User: What are the starting sequences, and how does the binder sit?

Expert: The target is an SCP2 domain-containing protein from Desulfuromonadia: MVEKIFATLEQHYQPGCVNEPVTFYFSIGAVKRTVFLQKDACRVELGRTVAEADCVCKMEENFFLKIWNDGYRPGLKDFLSGAIKSNDPQRLKLFLAAFGKGE

The binder is a nanobody, numbered sequentially: EVQLVESGGGLVQAGGSLRLSCAASGSTTSNNERRWYRQAPGKQRELVASIKSKGITVYVDSVKGRFTISRDNAENTLYLQMNSLKPEDTAVYYCWDLDFNEDFDEYWGQGTQVTVSS

Predicted structure:
Amino acid sequence: MVEKIFATLEQHYQPGCVNEPVTFYFSIGAVKRTVFLQKDACRVELGRTVAEADCVCKMEENFFLKIWNDGYRPGLKDFLSGAIKSNDPQRLKLFLAAFGKGE
Amino acid sequence: EVQLVESGGGLVQAGGSLRLSCAASGSTTSNNERRWYRQAPGKQRELVASIKSKGITVYVDSVKGRFTISRDNAENTLYLQMNSLKPEDTAVYYCWDLDFNEDFDEYWGQGTQVTVSS
């Protein structure tokens, strides 16, 4: 479940992946989470707790699980079709790398 | 809420040019993605071009090199410069906006007709 992934996300953070604070908002089906990455720490909040996160992403749960569990990487077709919506796909790549899901 | 109004369509000879405009009004933001779509009679609506707030653009192959998407954030206006028009470009052209600051709301214009005669 996507909820359990975010509930344990802080335990999997790889410190040093960001030099300055970065904020993410994820809308994954019914799961809404705001994630704060700092050099030495990761924090997750329920819902959309900041007005303008640096990176926002919207997708369905099964699409997120393909990325997280199966190593699927969104391509141009996925953004154009609306399977995933994001204002900053490069920062999504940074997020994935920060939790060992990079490349 | 955002309202999108297209203009600049019309009848033009093959090889000619048109510039479409899409004015956005209401609660507008620069944190968005904007696109032009078109729908020819009897066909599905298809993407023509897309532009993000930072100017990154995407074009479908059939219009690449002939059409240019651009935006003026100060005027909340999206443009499509269409050059070297072909009869195959005949369609209703729709403006589209995705607002990242809201709940990922999508907005559509009502469309403007472009007709290219041979």

Its CDR3 lays Phe100 and Phe104 against the target's Val56 and Lys85, while its Arg35, Leu47 and Val58 meet the helix bearing the target's Leu76 and Leu80. All structures and binding outcomes here are computer predictions, not measurements. Changes are always in the binder, and the partners they touch belong to the target.

User: What comes of phenylalanine in place of Lys52 and aspartate in place of Asn101?

Expert: This candidate is predicted to bind better and becomes the template for further changes. Position 52 in CDR2 trades a hydrogen bond to Ser86's backbone for packing on Pro89, a plausible nonpolar match. Asp101 only grazes Arg48, though neither change is isolated.

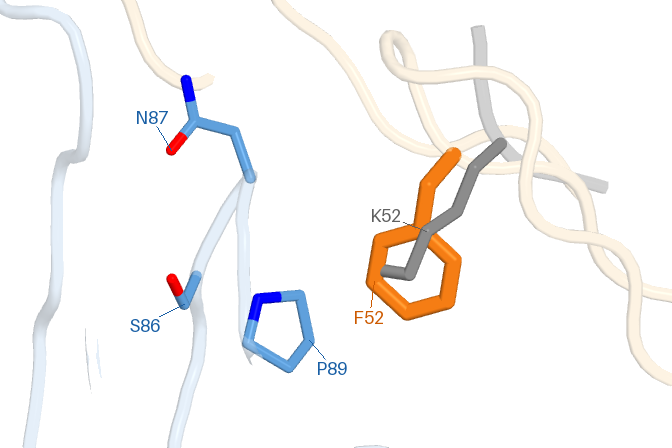
Phenylalanine in place of Lys52 near Ser86 and Pro89, with the old side chain gray, the new orange and target residues blue. These views use one predicted model apiece and draw its polar contacts as dashes; the discussion ignores those that don't recur across predictions.

User: And arginine in place of Leu98, with serine in place of Phe104?

Expert: Computed binding goes down, so the template stays. Arg98 brings positive charge beside Lys85, Ser104 gives up the ring's packing on Val56, Cys57, Lys58 and Lys85, and the binder's Glu106 loses its salt bridge to Lys85.

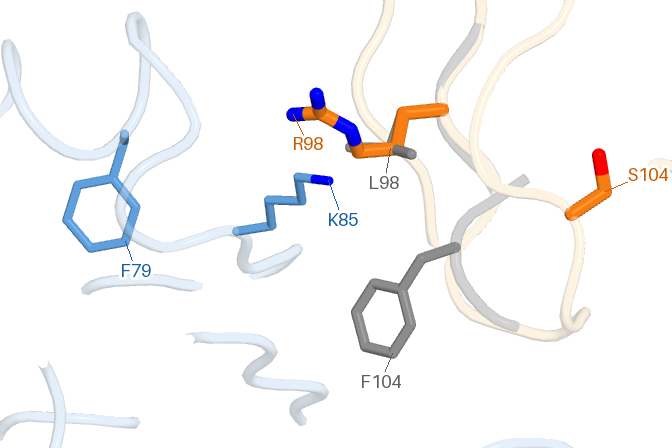
Arginine in place of Leu98 and serine in place of Phe104, near Phe79 and Lys85.

User: Isoleucine in place of Asn31, and glutamate in place of Asp101?

Expert: Predicted affinity is lower. Ile31 in CDR1 gains packing but forfeits a hydrogen bond to Asn87, while Glu101 approaches the target's Glu52, which may repel it.

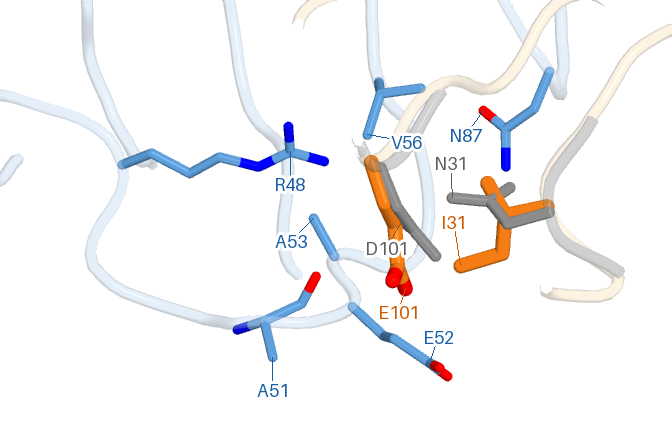
Isoleucine in place of Asn31 and glutamate in place of Asp101, near the target's Glu52 and Asn87.

User: What about leucine in place of both Phe52 and Phe104?

Expert: Computed binding is about level, and the template stands. Leu52 only brushes Pro89, and Leu104 keeps just Val56 and Lys58. A new salt bridge from the binder's Lys54 to Asp88 may compensate.

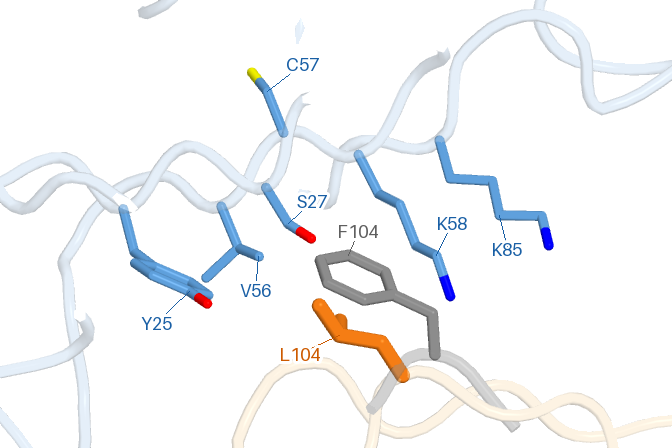
Leucine in place of Phe104, near the target's Val56, Lys58 and Lys85.

User: Leucine in place of Val58, with tyrosine in place of Phe104?

Expert: The calculation strongly disfavors this candidate. Both changes enlarge packed side chains, one against Leu76 and one against the Val56 strand. Crowding is possible, but no reliable pose emerges to show it.

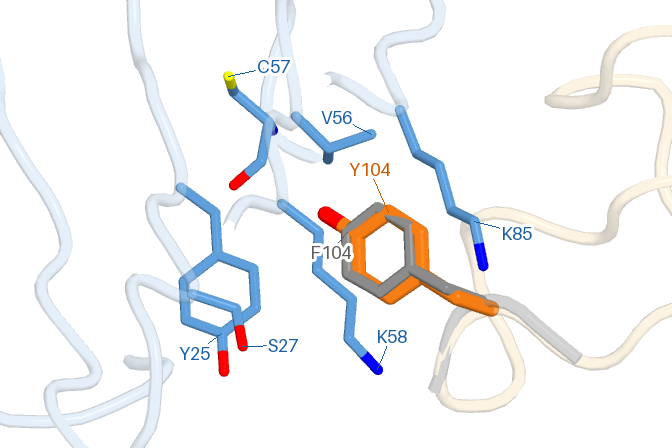
Tyrosine in place of Phe104, near the target's Val56, Lys58 and Lys85.

User: Alanine in place of Asp101, with leucine in place of Phe104?

Expert: It is predicted to bind worse. Position 101 still skims Arg48, but Leu104 now holds only Lys58, suggesting that leucine covers this strand less fully than phenylalanine.

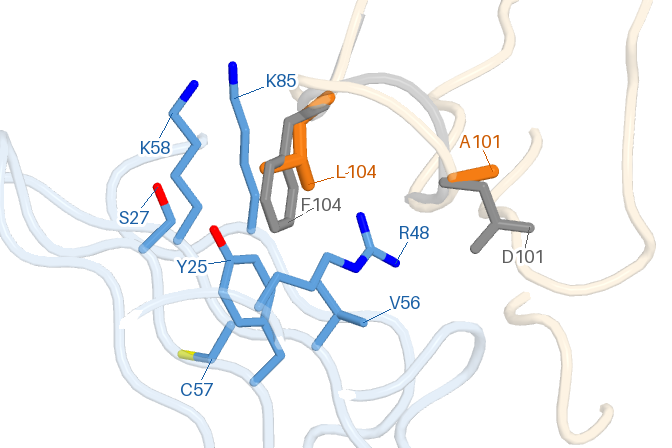
Alanine in place of Asp101 and leucine in place of Phe104, near the target's Arg48 and Lys58.

User: Phenylalanine in place of Leu98, and valine in place of Asp101?

Expert: Predicted affinity is much lower. Leu98 normally rests on Lys85, where a ring might fit poorly, but the pose is too uncertain to assign a cause.

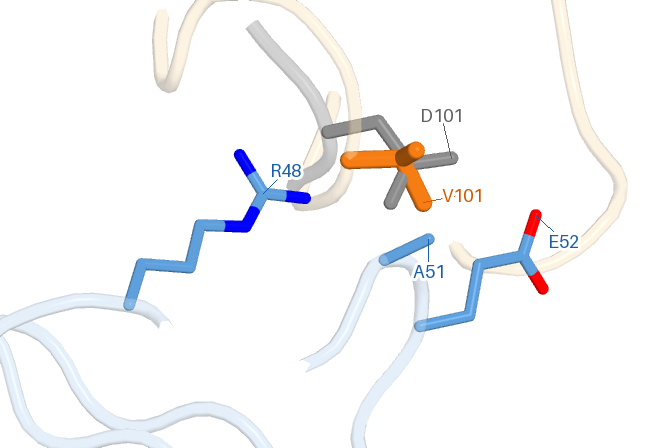
Valine in place of Asp101, near the target's Arg48 and Glu52.

User: Methionine in place of Val58, and valine in place of Phe100?

Expert: Computed binding goes down sharply, with no dependable pose. Valine may be too short to span Val56, Lys85, Ser86 and Asn87 as Phe100 does, or methionine may crowd Leu76.

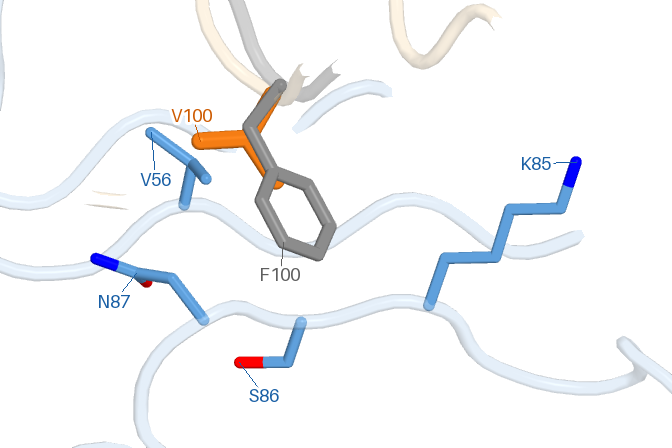
Valine in place of Phe100, near the target's Val56, Lys85 and Asn87.

User: How does arginine in place of Lys54 fare?

Expert: It is favored by the calculation and becomes the template. Lysine packs on Asp88, whereas arginine also forms a salt bridge there and packs on Arg91, apparently outweighing their like charges. The binder's Ser53 gains a backbone hydrogen bond with Asn87.

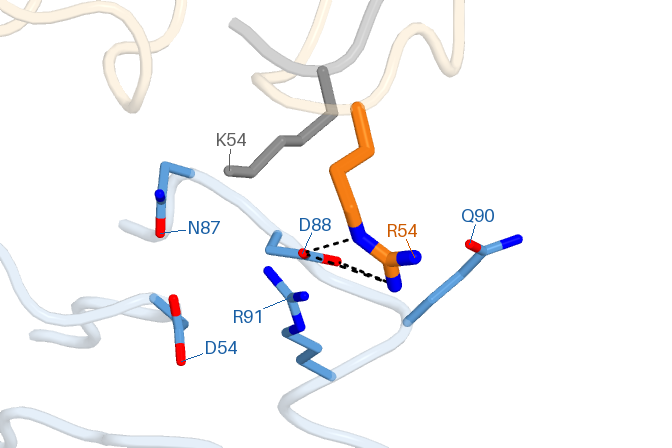
Arginine in place of Lys54, near Asp88 and Arg91.

User: Glycine in place of Ser53, with alanine in place of Leu98?

Expert: This candidate is predicted to bind far worse, and its placement is uncertain. The changes remove a hydroxyl from the hydrogen-bond network at Asn87 and trim the side chain resting on Lys85. Either could matter.

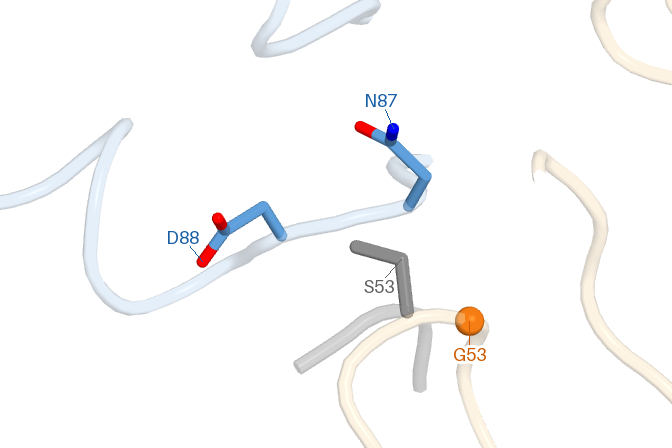
Glycine in place of Ser53, near Asn87 and Asp88.

User: Tyrosine in place of Thr29, and methionine in place of Phe100?

Expert: Predicted affinity is higher, making this the template. Threonine hardly reaches the target's Glu52, but Tyr29 packs on it and Val56 and hydrogen-bonds to Ala53's backbone. Met100 keeps the old contacts except Lys85. The added CDR1 contact may explain the gain.

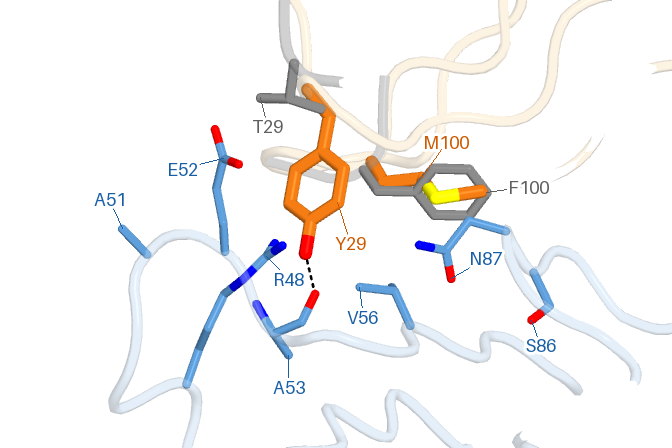
Tyrosine in place of Thr29 and methionine in place of Phe100, near the target's Glu52, Val56 and Asn87.

User: Valine in place of Glu33, and proline in place of Asp99?

Expert: Computed binding goes up, and both carry forward. Val33 packs on Asn87, which glutamate only grazes. Position 99 has no lasting contact either way, though proline could stiffen CDR3.

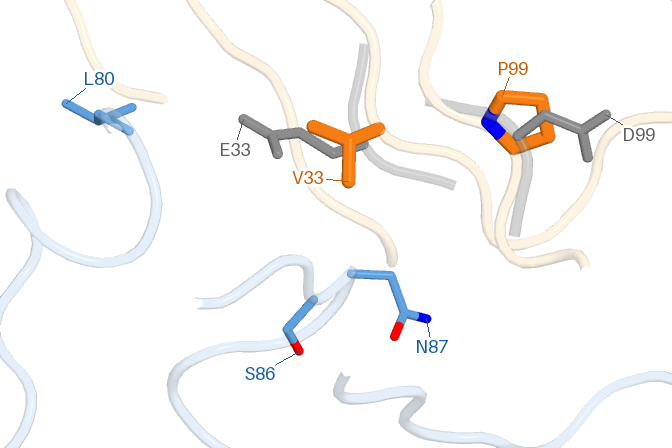
Valine in place of Glu33 and proline in place of Asp99, near Leu80 and Asn87.

User: Phenylalanine in place of Glu102, with tyrosine in place of Phe104?

Expert: The pair is heavily disfavored by the calculation. Phe102 packs on Arg48 but cannot reproduce glutamate's salt bridge there or its hydrogen bond to Tyr25. Tyr104 also loses hold of Lys85.

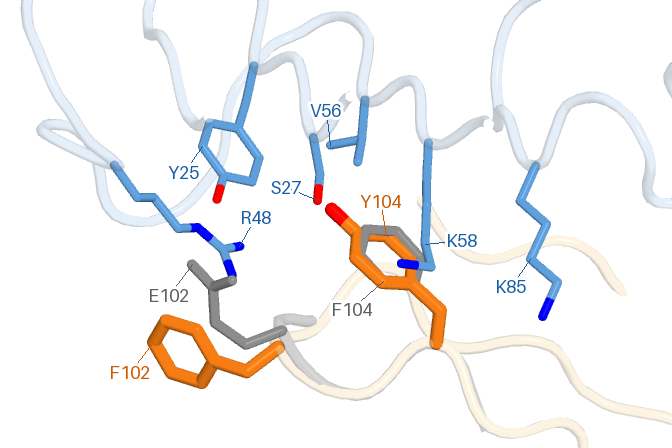
Phenylalanine in place of Glu102 and tyrosine in place of Phe104, near Tyr25, Arg48 and Lys85.

User: Glycine in place of Phe52, and phenylalanine in place of Met100?

Expert: Predicted affinity is far lower. Phe100 regains its earlier contacts, so suspicion falls on glycine, which abandons the ring's packing on Phe79, Asn87 and Pro89. The binder's Arg35 also lets go of Phe79 and Leu80.

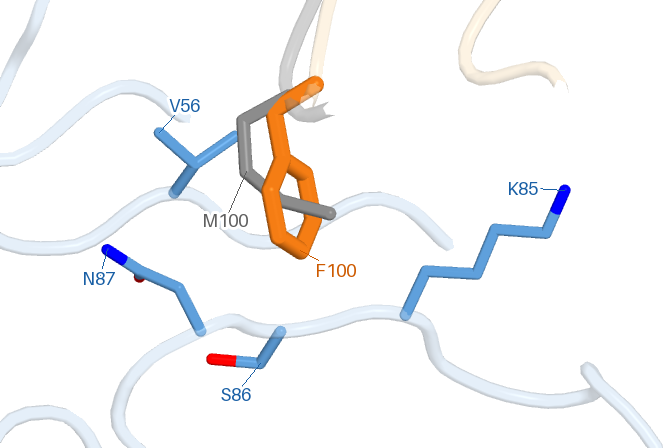
Phenylalanine in place of Met100, near the target's Val56, Lys85 and Asn87.

User: Phenylalanine in place of Ile56, and tryptophan in place of Asp101?

Expert: The candidate is predicted to bind better and takes over as template. The rings' own contacts don't explain it: Phe56 loosens isoleucine's packing on Gln90, and Trp101 only brushes Arg48. Elsewhere, the binder's Ser30 and Asn31 gain backbone hydrogen bonds to Glu52.

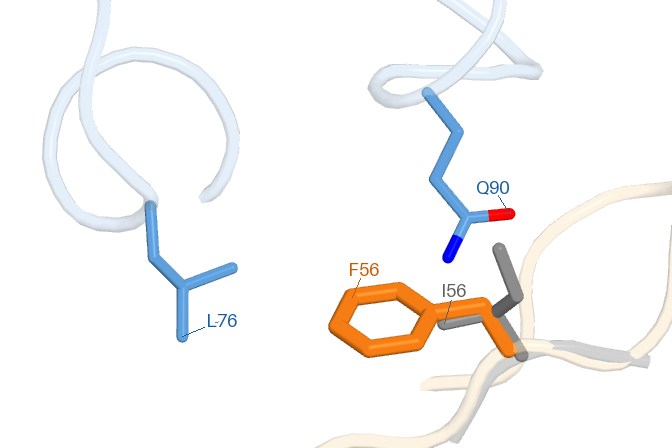
Phenylalanine in place of Ile56, near Leu76 and Gln90.

User: What does methionine in place of Phe52 do?

Expert: Computed binding goes down steeply. Methionine keeps Asn87 and Pro89 but misses Phe79, and the binder's Ser53 loses its backbone bond with Asn87. The ring may brace this template's CDR2, although leucine is tolerated in an earlier pairing.

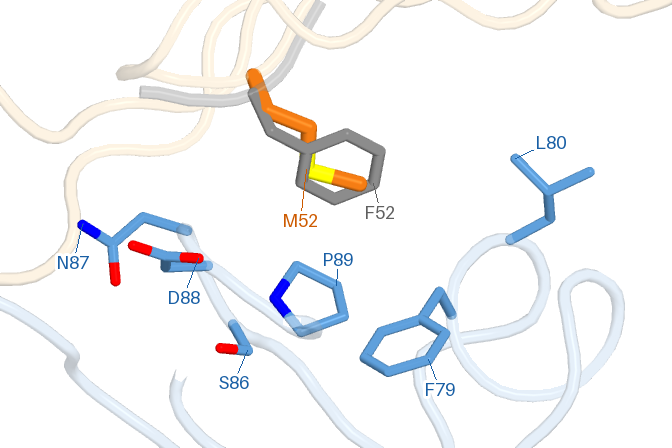
Methionine in place of Phe52, near Phe79, Asn87 and Pro89.

User: And histidine in place of Met100?

Expert: It is predicted to bind worse. Histidine loses the backbone hydrogen bond to Arg48 and the packing on Val56, Ser86 and Asn87, which the binder's Trp101 partly takes over. The site seems to prefer a large nonpolar side chain.

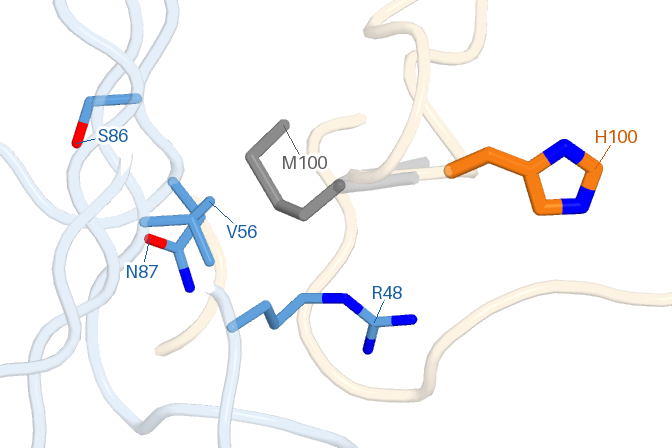
Histidine in place of Met100, near the target's Arg48, Val56 and Asn87.

User: Histidine in place of Ser30, with tyrosine in place of Arg54?

Expert: Predicted affinity is lower, so neither is kept. His30 loses serine's hydrogen bonds to Glu52. Tyr54 hydrogen-bonds to Arg91 and the backbone of the target's Asp54, but sacrifices the Asp88 salt bridge.

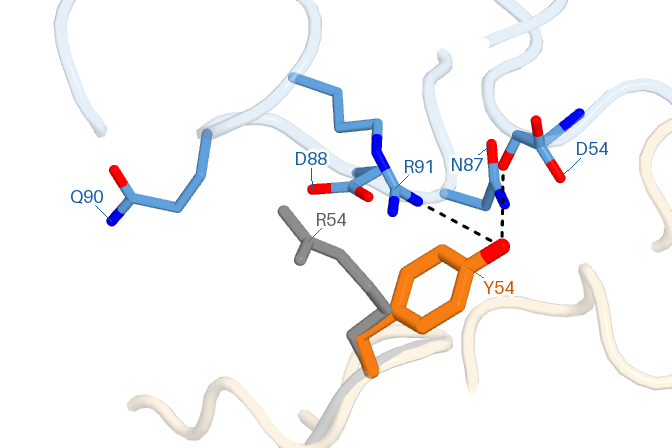
Tyrosine in place of Arg54, near Asp88 and Arg91.

User: Which design comes out best overall?

Expert: The template carrying Tyr29, Val33, Phe52, Arg54, Phe56, Pro99, Met100 and Trp101 is predicted to bind far better than the start, with a confidently modelled interface: EVQLVESGGGLVQAGGSLRLSCAASGSTYSNNVRRWYRQAPGKQRELVASIFSRGFTVYVDSVKGRFTISRDNAENTLYLQMNSLKPEDTAVYYCWDLPMWEDFDEYWGQGTQVTVSS

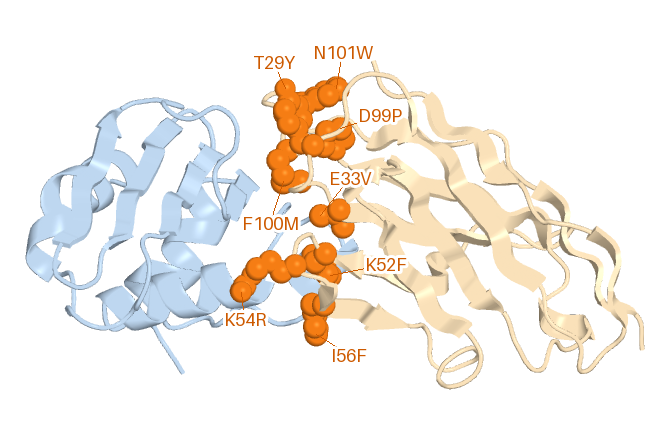
The final complex, with the target pale blue, the binder pale orange and side chains that differ from the start as orange spheres.

User: So what does this target want from a binder?

Expert: In CDR2, the predictions favor phenylalanine at 52 against Phe79 and Pro89, serine at 53 bonding to Asn87, and arginine at 54 pairing with Asp88. In CDR3, they favor leucine at 98 on Lys85, methionine or phenylalanine at 100 over Val56, glutamate at 102 facing Tyr25, Lys32 and Arg48, and phenylalanine at 104 across the strands. In CDR1, Tyr29 packs on the target's Glu52, Ser30 and Asn31 hydrogen-bond to it, and Val33 rests on Asn87. The binder's Arg35, Leu47 and Val58 hold the helix.

They disfavor methionine at 52 and histidine at 100. With less certainty, because the changes come paired, they also argue against glycine at 52 or 53, larger residues at 58, serine or tyrosine at 104, like charges beside the target's Lys85 or Glu52, and trading hydrogen bonds or salt bridges for bulk.